The target is a U-box domain-containing protein from Mesangiospermae, or possibly one domain of it.

Target sequence: MEAGIVTALLEILNNKKLGMVDEALSIFLLLASHPSCRSEVGTTSFVEIIVQIIKEGTPKNKECALSVLLELGLNNNSLMVHALGFGLHEHLSDIAKTGTSRAQRKANSLIQLSRKCS

Starting binder: MKMIIDFLKSLYEDLDLYDKGELEKLSSEQIYVVEEVLRRMRNAFGMENIQETIAHVEYQIERMEANS

Predicted complex (target, then binder):
Amino acid sequence: MEAGIVTALLEILNNKKLGMVDEALSIFLLLASHPSCRSEVGTTSFVEIIVQIIKEGTPKNKECALSVLLELGLNNNSLMVHALGFGLHEHLSDIAKTGTSRAQRKANSLIQLSRKCS
Amino acid sequence: MKMIIDFLKSLYEDLDLYDKGELEKLSSEQIYVVEEVLRRMRNAFGMENIQETIAHVEYQIERMEANS
């Protein structure tokens, strides 16, 4: 059951025409609260997509993606390591310098978190 | 989309029972999930109370139904 839900959410995230990026990210976070779904949420495909949104999304999508990634990464070292492997640090550094006030705060929190996961 | 909507509706029902204090109708696993959801929505999105989280889940159901 939950495996089909993760696939459906990934399809929404990959289909930018739907315009439901923030909705799908939020639902991903809700799904991560279920122990039976937790491993599916941390898949490499999801991590790669969220890093891509942080790199290339609209300002609103970037803020949402940062918020979701930070919350998921707090208790998931493997997820953070994968995100760093997709070039997360460079994008966080750019956002910390040039982003909105909210985006800068989230980027700085993620930078601090990534130092703990090295 | 049906699987996403069913998930959200189930979560809505559990949140509603928790808000009403009818915890005897929830399993310990369901209570754990509700409390994790509340924590995550507070931390990620500043939802300080369960009513904000319930409203958020209702909004998500409406969005998903509109696009199904």

All structures and binding outcomes here are computed predictions, not measurements.

Trial 1 applies R40K+N43D+A44E+Y59H to the starting binder, which serves as the template, the best design so far. On binder helix 2, Arg40 touches target Leu29, Ala32 and Glu71, Asn43 hydrogen-bonds to Glu71, and Ala44 meets Ser67; on helix 3, Tyr59 hydrogen-bonds to target Glu23. Following these changes, the target is predicted to be bound far worse than by the template. No reliable complex emerges, but the two added carboxylates may repel Glu71.

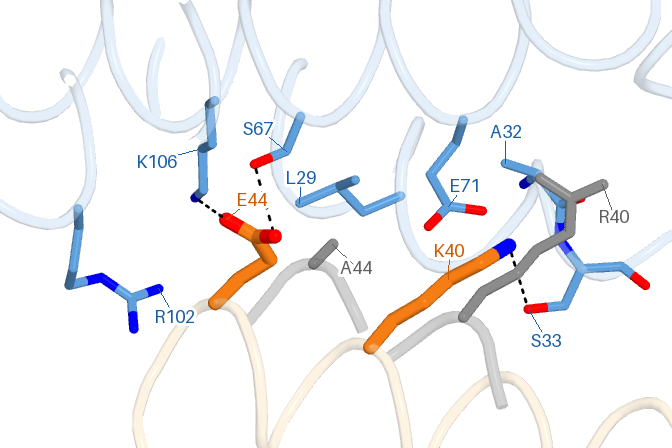
R40K and A44E are shown near target Leu29, Ser67 and Glu71, with old side chains gray, new ones orange and target residues blue. These views use one predicted model apiece and draw its polar contacts as dashes; only those that persist from model to model count as bonds in the text.

Trial 2, E36L, replaces a helix 2 glutamate resting against target Ser33. This change within the binding region disfavors predicted binding. Leucine keeps the contact but may suit the polar serine less well, and binder Ile4 loses target Ala8 and Ile27.

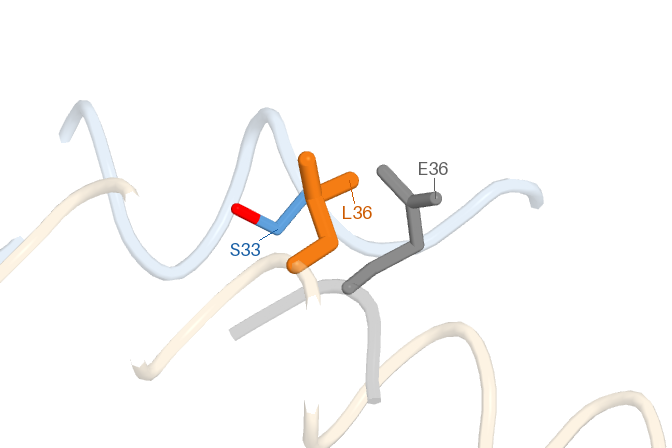
E36L is shown beside target Ser33.

Trial 3 is F7Y+R39Q+F45L+H56K. Binder Phe7, on helix 1, touches target Ile5, Leu30, Leu31 and His34; Arg39 pairs with target Glu71, Phe45 meets target Ser26 and Cys64, and His56 hydrogen-bonds to that serine. The set is predicted to weaken binding. The binder docks differently, with Tyr7 off Ile5 and Leu30, the Arg39 salt bridge gone and Lys56 paired with target Glu23. The new bridge apparently cannot offset the losses.

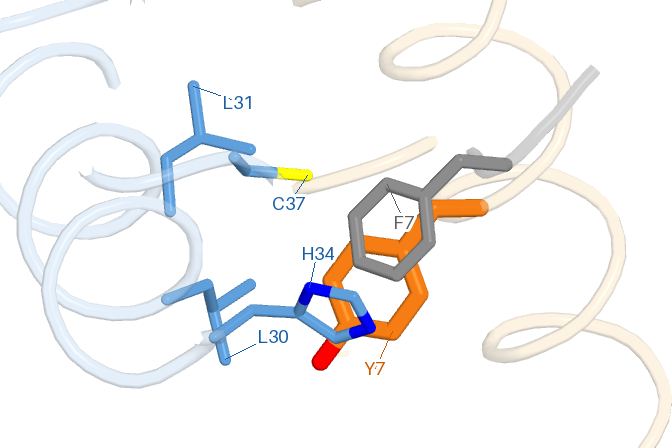
F7Y is shown near target Leu30, Leu31, His34 and Cys37, with the old binder laid onto the new pose.

Trial 4, L11A+Y32Q+M41Q+R63A, alters all three helices. Binder Leu11 and Met41 share target Leu30, Tyr32 meets target Pro35 and Arg38, and Arg63 forms a salt bridge with target Glu23. The variant shows poorer predicted binding. All four replacements make little or no contact, suggesting that they are too short or too polar.

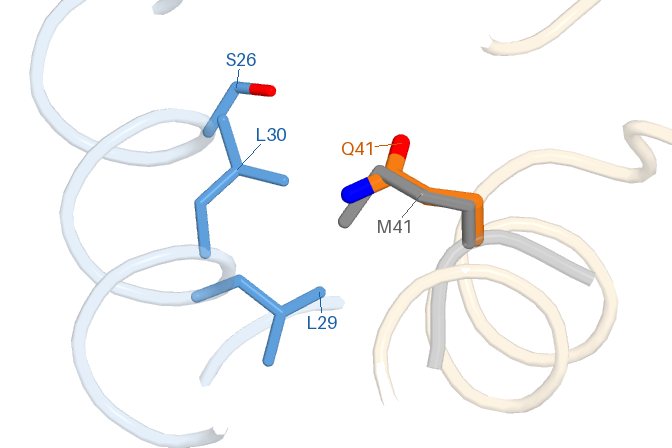
M41Q is shown with target Ser26, Leu29 and Leu30.

Trial 5, K2R+S28P+E48D+T53V, changes residues with no lasting target contact. With these changes, the modelled binder holds the target less firmly. The new residues also stay clear, yet helix 1 loses contacts with target Ile27 and Leu30. Proline might act indirectly by distorting helix 2.

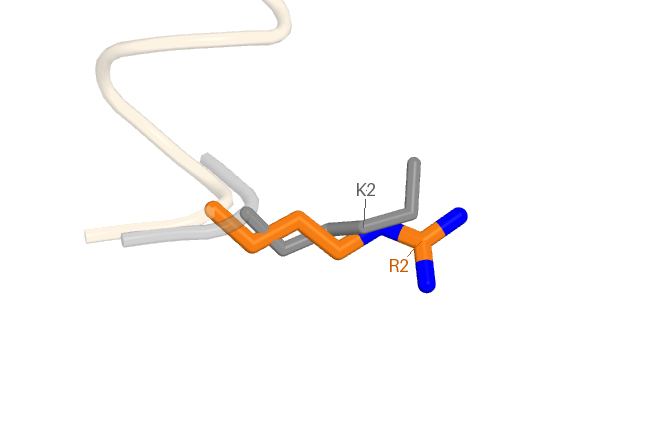
K2R is shown with the old binder laid onto the new pose and no target residue nearby.

Trial 6 is M1Q+M41Y+H56F+R63K. The old residues touch, respectively, target Ile12, Leu29 and Leu30, Ser26, and Met20 and Glu23. Predicted binding is down against the template. Binder Tyr41 hydrogen-bonds to the Ser26 backbone and Lys63 keeps the salt bridge, but Gln1 only grazes Ile12 and Phe56 cannot hydrogen-bond to Ser26. Either loss may contribute.

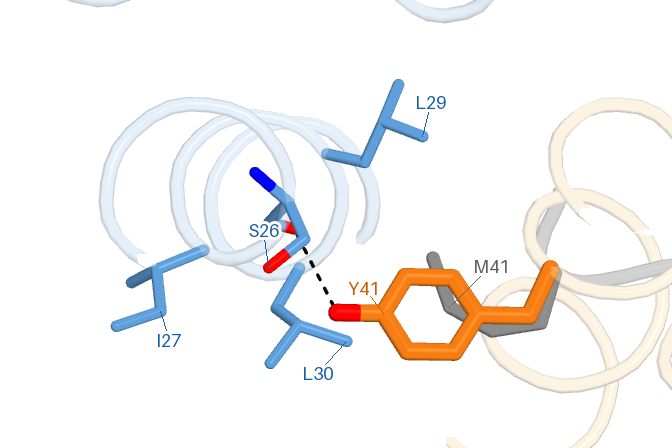
M41Y is shown with target Ser26, Ile27, Leu29 and Leu30.

Trial 7 is M3V+L11F+E29A+E36P. Binder Met3, Leu11 and Glu36 touch target Gly4, Leu30 and Ser33, respectively, while binder Glu29 has no steady partner. Following these changes, the target is expected to be bound far worse. The complex is uncertain; proline, lacking a backbone amide hydrogen, plausibly disrupts helix 2.

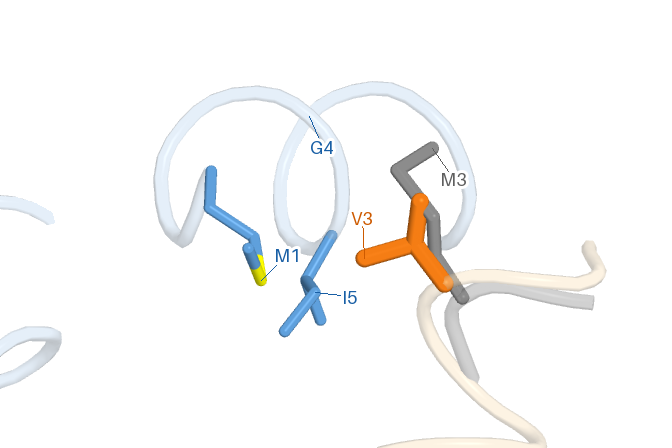
M3V is shown near target Met1, Gly4 and Ile5.

Trial 8 isolates L11F, at the helix 1 leucine lying against target Leu30. The change disfavors binding in the model. The ring only brushes target Leu30 and His34, and binder Tyr59 loses its hydrogen bond to target Glu23. A rigid ring probably fits here less well than a branched chain.

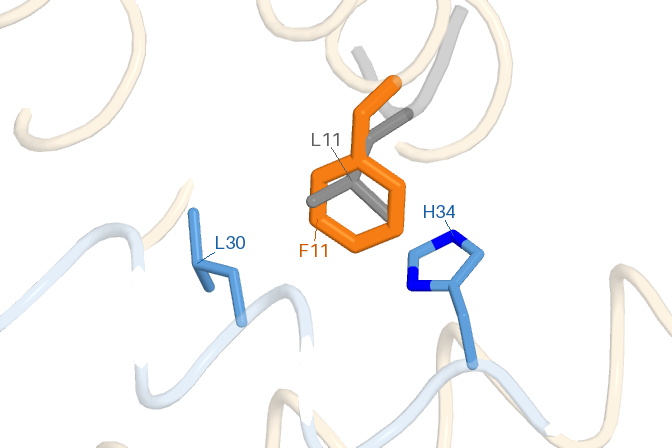
L11F is shown with target Leu30 and His34.

Trial 9, M3N, replaces the helix 1 methionine covering target Gly4. It is predicted to weaken binding greatly. Asparagine merely skims target Ile5, and binder Ile4 and Leu8 both leave target Ile27. A short polar side chain may fail to seat this end of the helix.

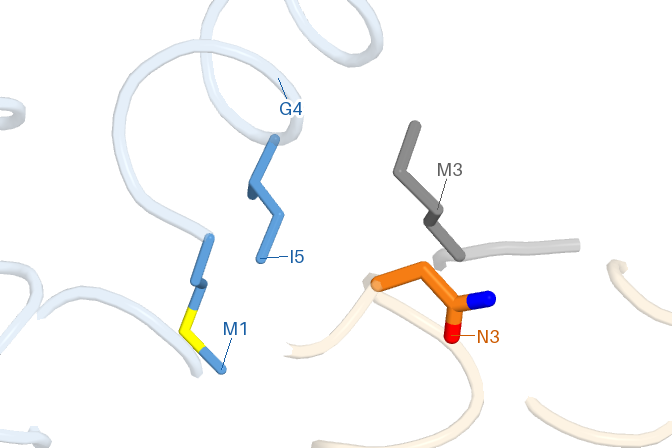
M3N is shown near target Met1, Gly4 and Ile5.

Trial 10, Q60Y, changes a helix 3 glutamine touching target Glu23 and Ile27. The variant shows better predicted binding and becomes the template. Tyrosine keeps both contacts, reaches target Leu30 and hydrogen-bonds to target Ser26 in place of binder His56. Its ring probably covers more of the nonpolar patch while still giving the serine a partner.

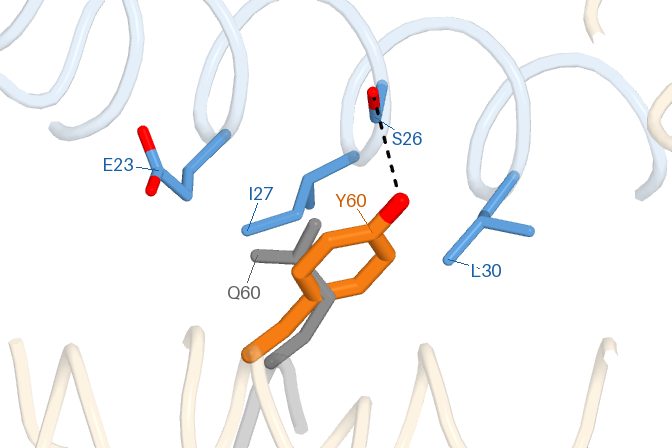
Q60Y is shown with target Glu23, Ser26, Ile27 and Leu30.

Trial 11 is F7M+R39Y+R40H+A44Y. Binder Phe7 lies among target Ile27, Leu30, Leu31 and His34, both arginines pair with target Glu71, and Ala44 meets target Ser67. With these changes, the binder is predicted to hold the target far less firmly. No dependable arrangement results; lost charge pairing and crowding at position 44 are possible causes.

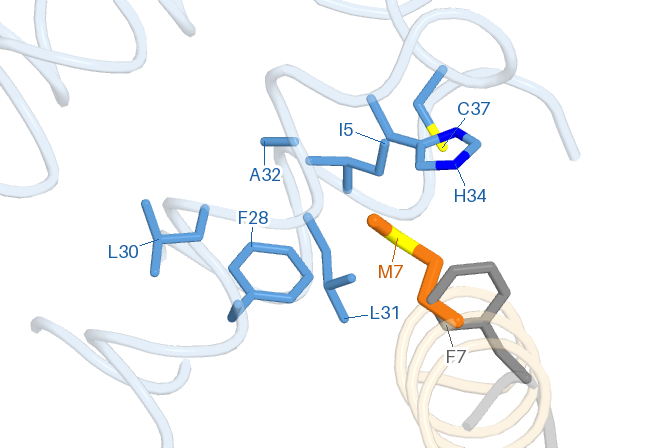
F7M is shown near target Ile5, Leu30, Leu31 and His34.

Trial 12 is I4Q+V33L+V37Y+Y59R. Binder Ile4 sits against target Ala8, Leu9 and Ile27, Val33 against target Ser33 and His34, Val37 against target Leu30, and Tyr59 against target Glu23. Computed binding is sharply down against the template. The new contacts cannot be assigned, but polarity at position 4 and bulk at 37 could both spoil hydrophobic packing.

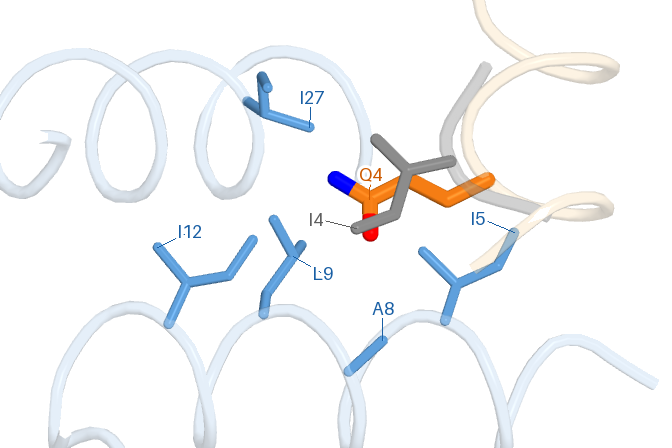
I4Q is shown near target Ala8, Leu9 and Ile27, with the variant laid onto the template's pose.

Trial 13, D6E, lengthens a helix 1 residue that has no steady target partner. Following D6E, the target is predicted to be bound about as well as by the template, which is retained. Glutamate preserves the charge and likewise stays out of the interface.

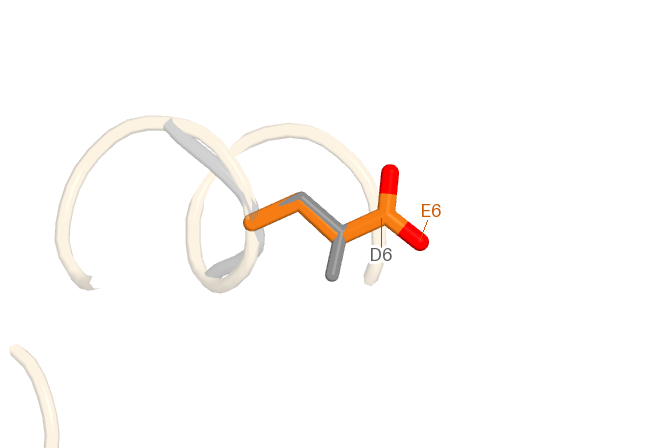
D6E is shown with no target residue close enough to draw.

Trial 14 is L11M+V37A+A44N+R63P. Binder Leu11 and Val37 touch target Leu30, Ala44 meets target Ser67, and Arg63 engages target Gly19, Met20 and Glu23. These changes strongly disfavor predicted binding. The binder has no trustworthy placement, perhaps because proline disturbs helix 3 or packing around Leu30 thins.

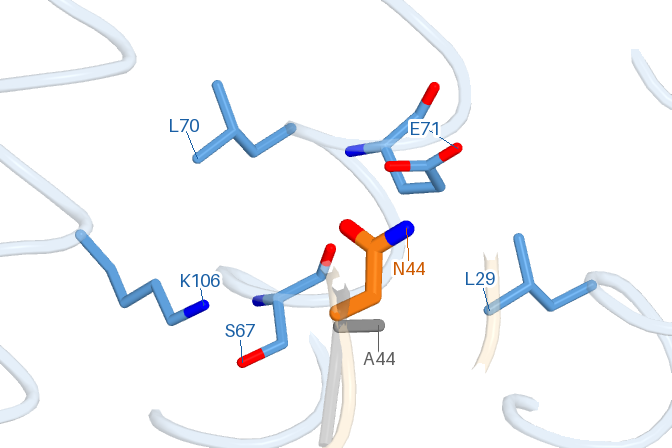
A44N is shown near target Ser67, Glu71 and Lys106, with the variant laid onto the template's pose.

Trial 15, M3Q, returns to the methionine over target Gly4. It is predicted to leave binding about unchanged and is not kept. Glutamine retains Gly4 and hydrogen-bonds to the backbone of target Ile5. The contrast with asparagine suggests that reach matters more than hydrophobicity here, although the templates differ.

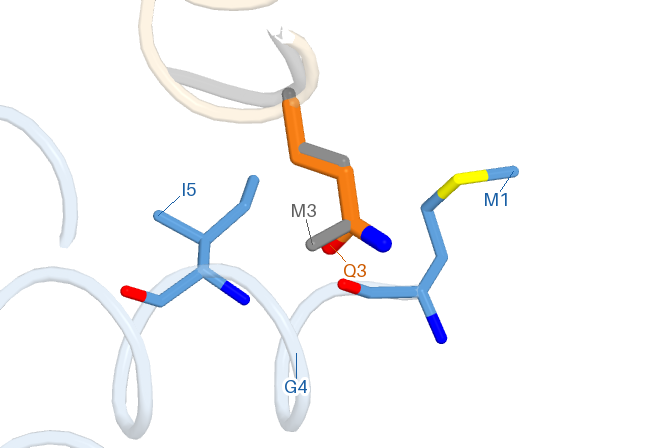
M3Q is shown near target Met1, Gly4 and Ile5.

Trial 16, R40A, truncates the helix 2 arginine that touches target Leu29 and Ala32 and pairs with Glu71. The variant shows essentially unchanged predicted binding, and the template stays. Alanine still touches Leu29 and Glu71, so the salt bridge seems dispensable, perhaps because binder Arg39 and Asn43 also engage that glutamate.

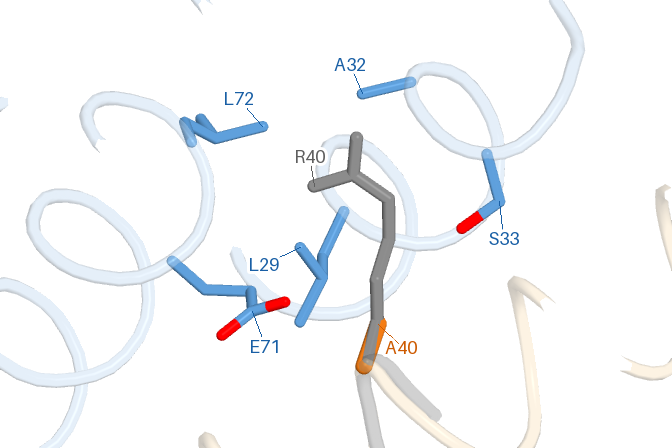
R40A is shown with target Leu29, Ala32 and Glu71.

Trial 17, R39H, replaces the other arginine paired with target Glu71. With R39H, the modelled binder holds the target about as firmly, and the change is not adopted. Histidine scarcely reaches Glu71, and binder Arg40 loses its bridge too. Such ion pairs may gain little over contact with water.

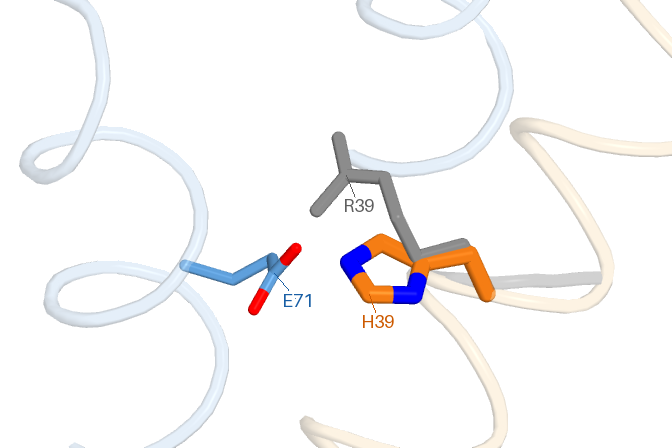
R39H is shown beside target Glu71.

Trial 18 is R39K+N43R+E58K+Y60L. Binder Arg39 and Asn43 engage target Glu71, Glu58 has no steady partner, and Tyr60 spans target Glu23, Ser26, Ile27 and Leu30. Predicted binding is roughly flat, so the template stands. Binder Arg43 takes over the Glu71 bridge and Leu60 keeps only Glu23 and Ile27. Binder Met41, His56 and Met64 regain target Leu29, Ser26 and Ile27, respectively, which may compensate for the missing ring.

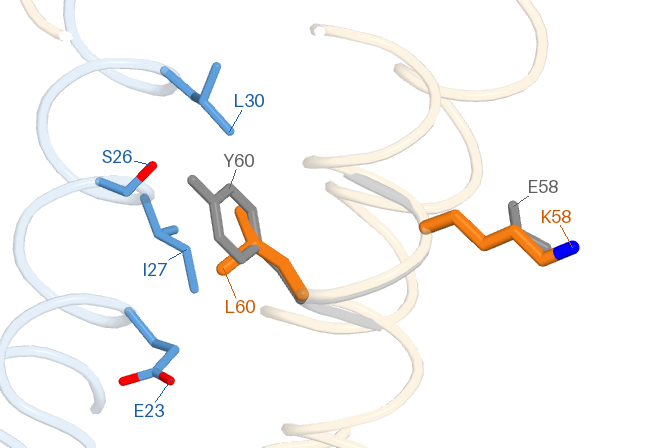
Y60L and E58K are shown with target Glu23, Ser26, Ile27 and Leu30.

Trial 19 is R40A+H56Y+Y60L+R63K. Binder Arg40 and Arg63 pair with target Glu71 and Glu23, respectively, Tyr60 hydrogen-bonds to target Ser26, and His56 has no lasting contact. Following these changes, the target is predicted to be bound better than by the template, and all four are kept. Binder Tyr56 now lies against Ser26 and hydrogen-bonds to it. Ala40 touches target Leu29, Leu60 target Glu23, and Lys63 target Met20 and Glu23, without a salt bridge. Moving the tyrosine one turn along helix 3 may serve Ser26 while letting binder Met41 and Met64 regain their packing, but no trial isolates H56Y.

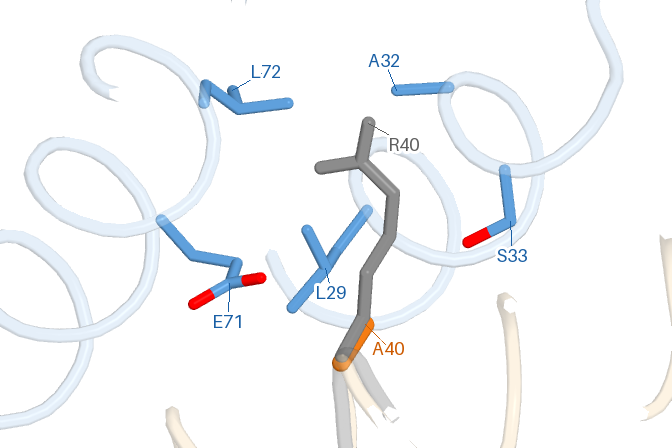
R40A is shown near target Leu29, Ala32, Ser33 and Glu71.

The best design is that of trial 19. It differs from the start by R40A+H56Y+Q60L+R63K and is predicted to bind far better, with a confidently modelled interface.

Final binder: MKMIIDFLKSLYEDLDLYDKGELEKLSSEQIYVVEEVLRAMRNAFGMENIQETIAYVEYLIEKMEANS

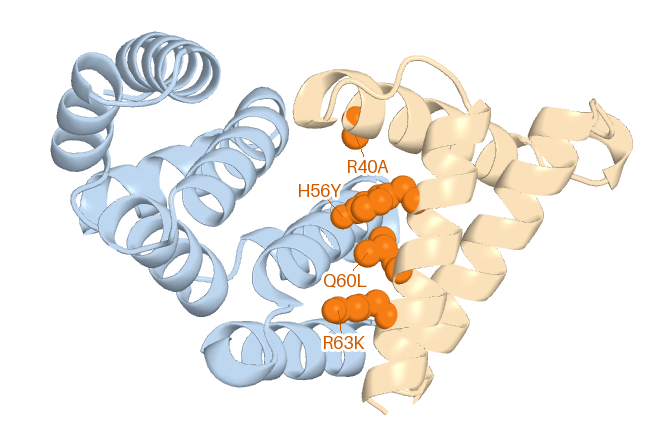
The final complex is shown with the target pale blue, the binder pale orange and side chains that differ from the start as orange spheres.

The predictions favor a binder that covers target Ile27, Leu29, Leu30 and Leu31 with well-fitted nonpolar side chains, here Ile4, Phe7, Leu8, Leu11, Val37, Met41 and Met64. They also favor a hydrogen-bond partner for target Ser26, which both improvements supply as a tyrosine, at binder position 60 or 56. Binder Tyr59 hydrogen-bonds to target Glu23, small Ala44 fits against target Ser67, and position 3 accepts a long methionine or glutamine. The arginines at binder positions 39 and 40 are individually replaceable.

The predictions disfavor asparagine at binder position 3, phenylalanine at 11 and leucine at 36. On the weaker evidence of combined changes, they also disfavor prolines in the helices, acids facing target Glu71, larger residues at position 44, and polar or undersized replacements in the hydrophobic patch.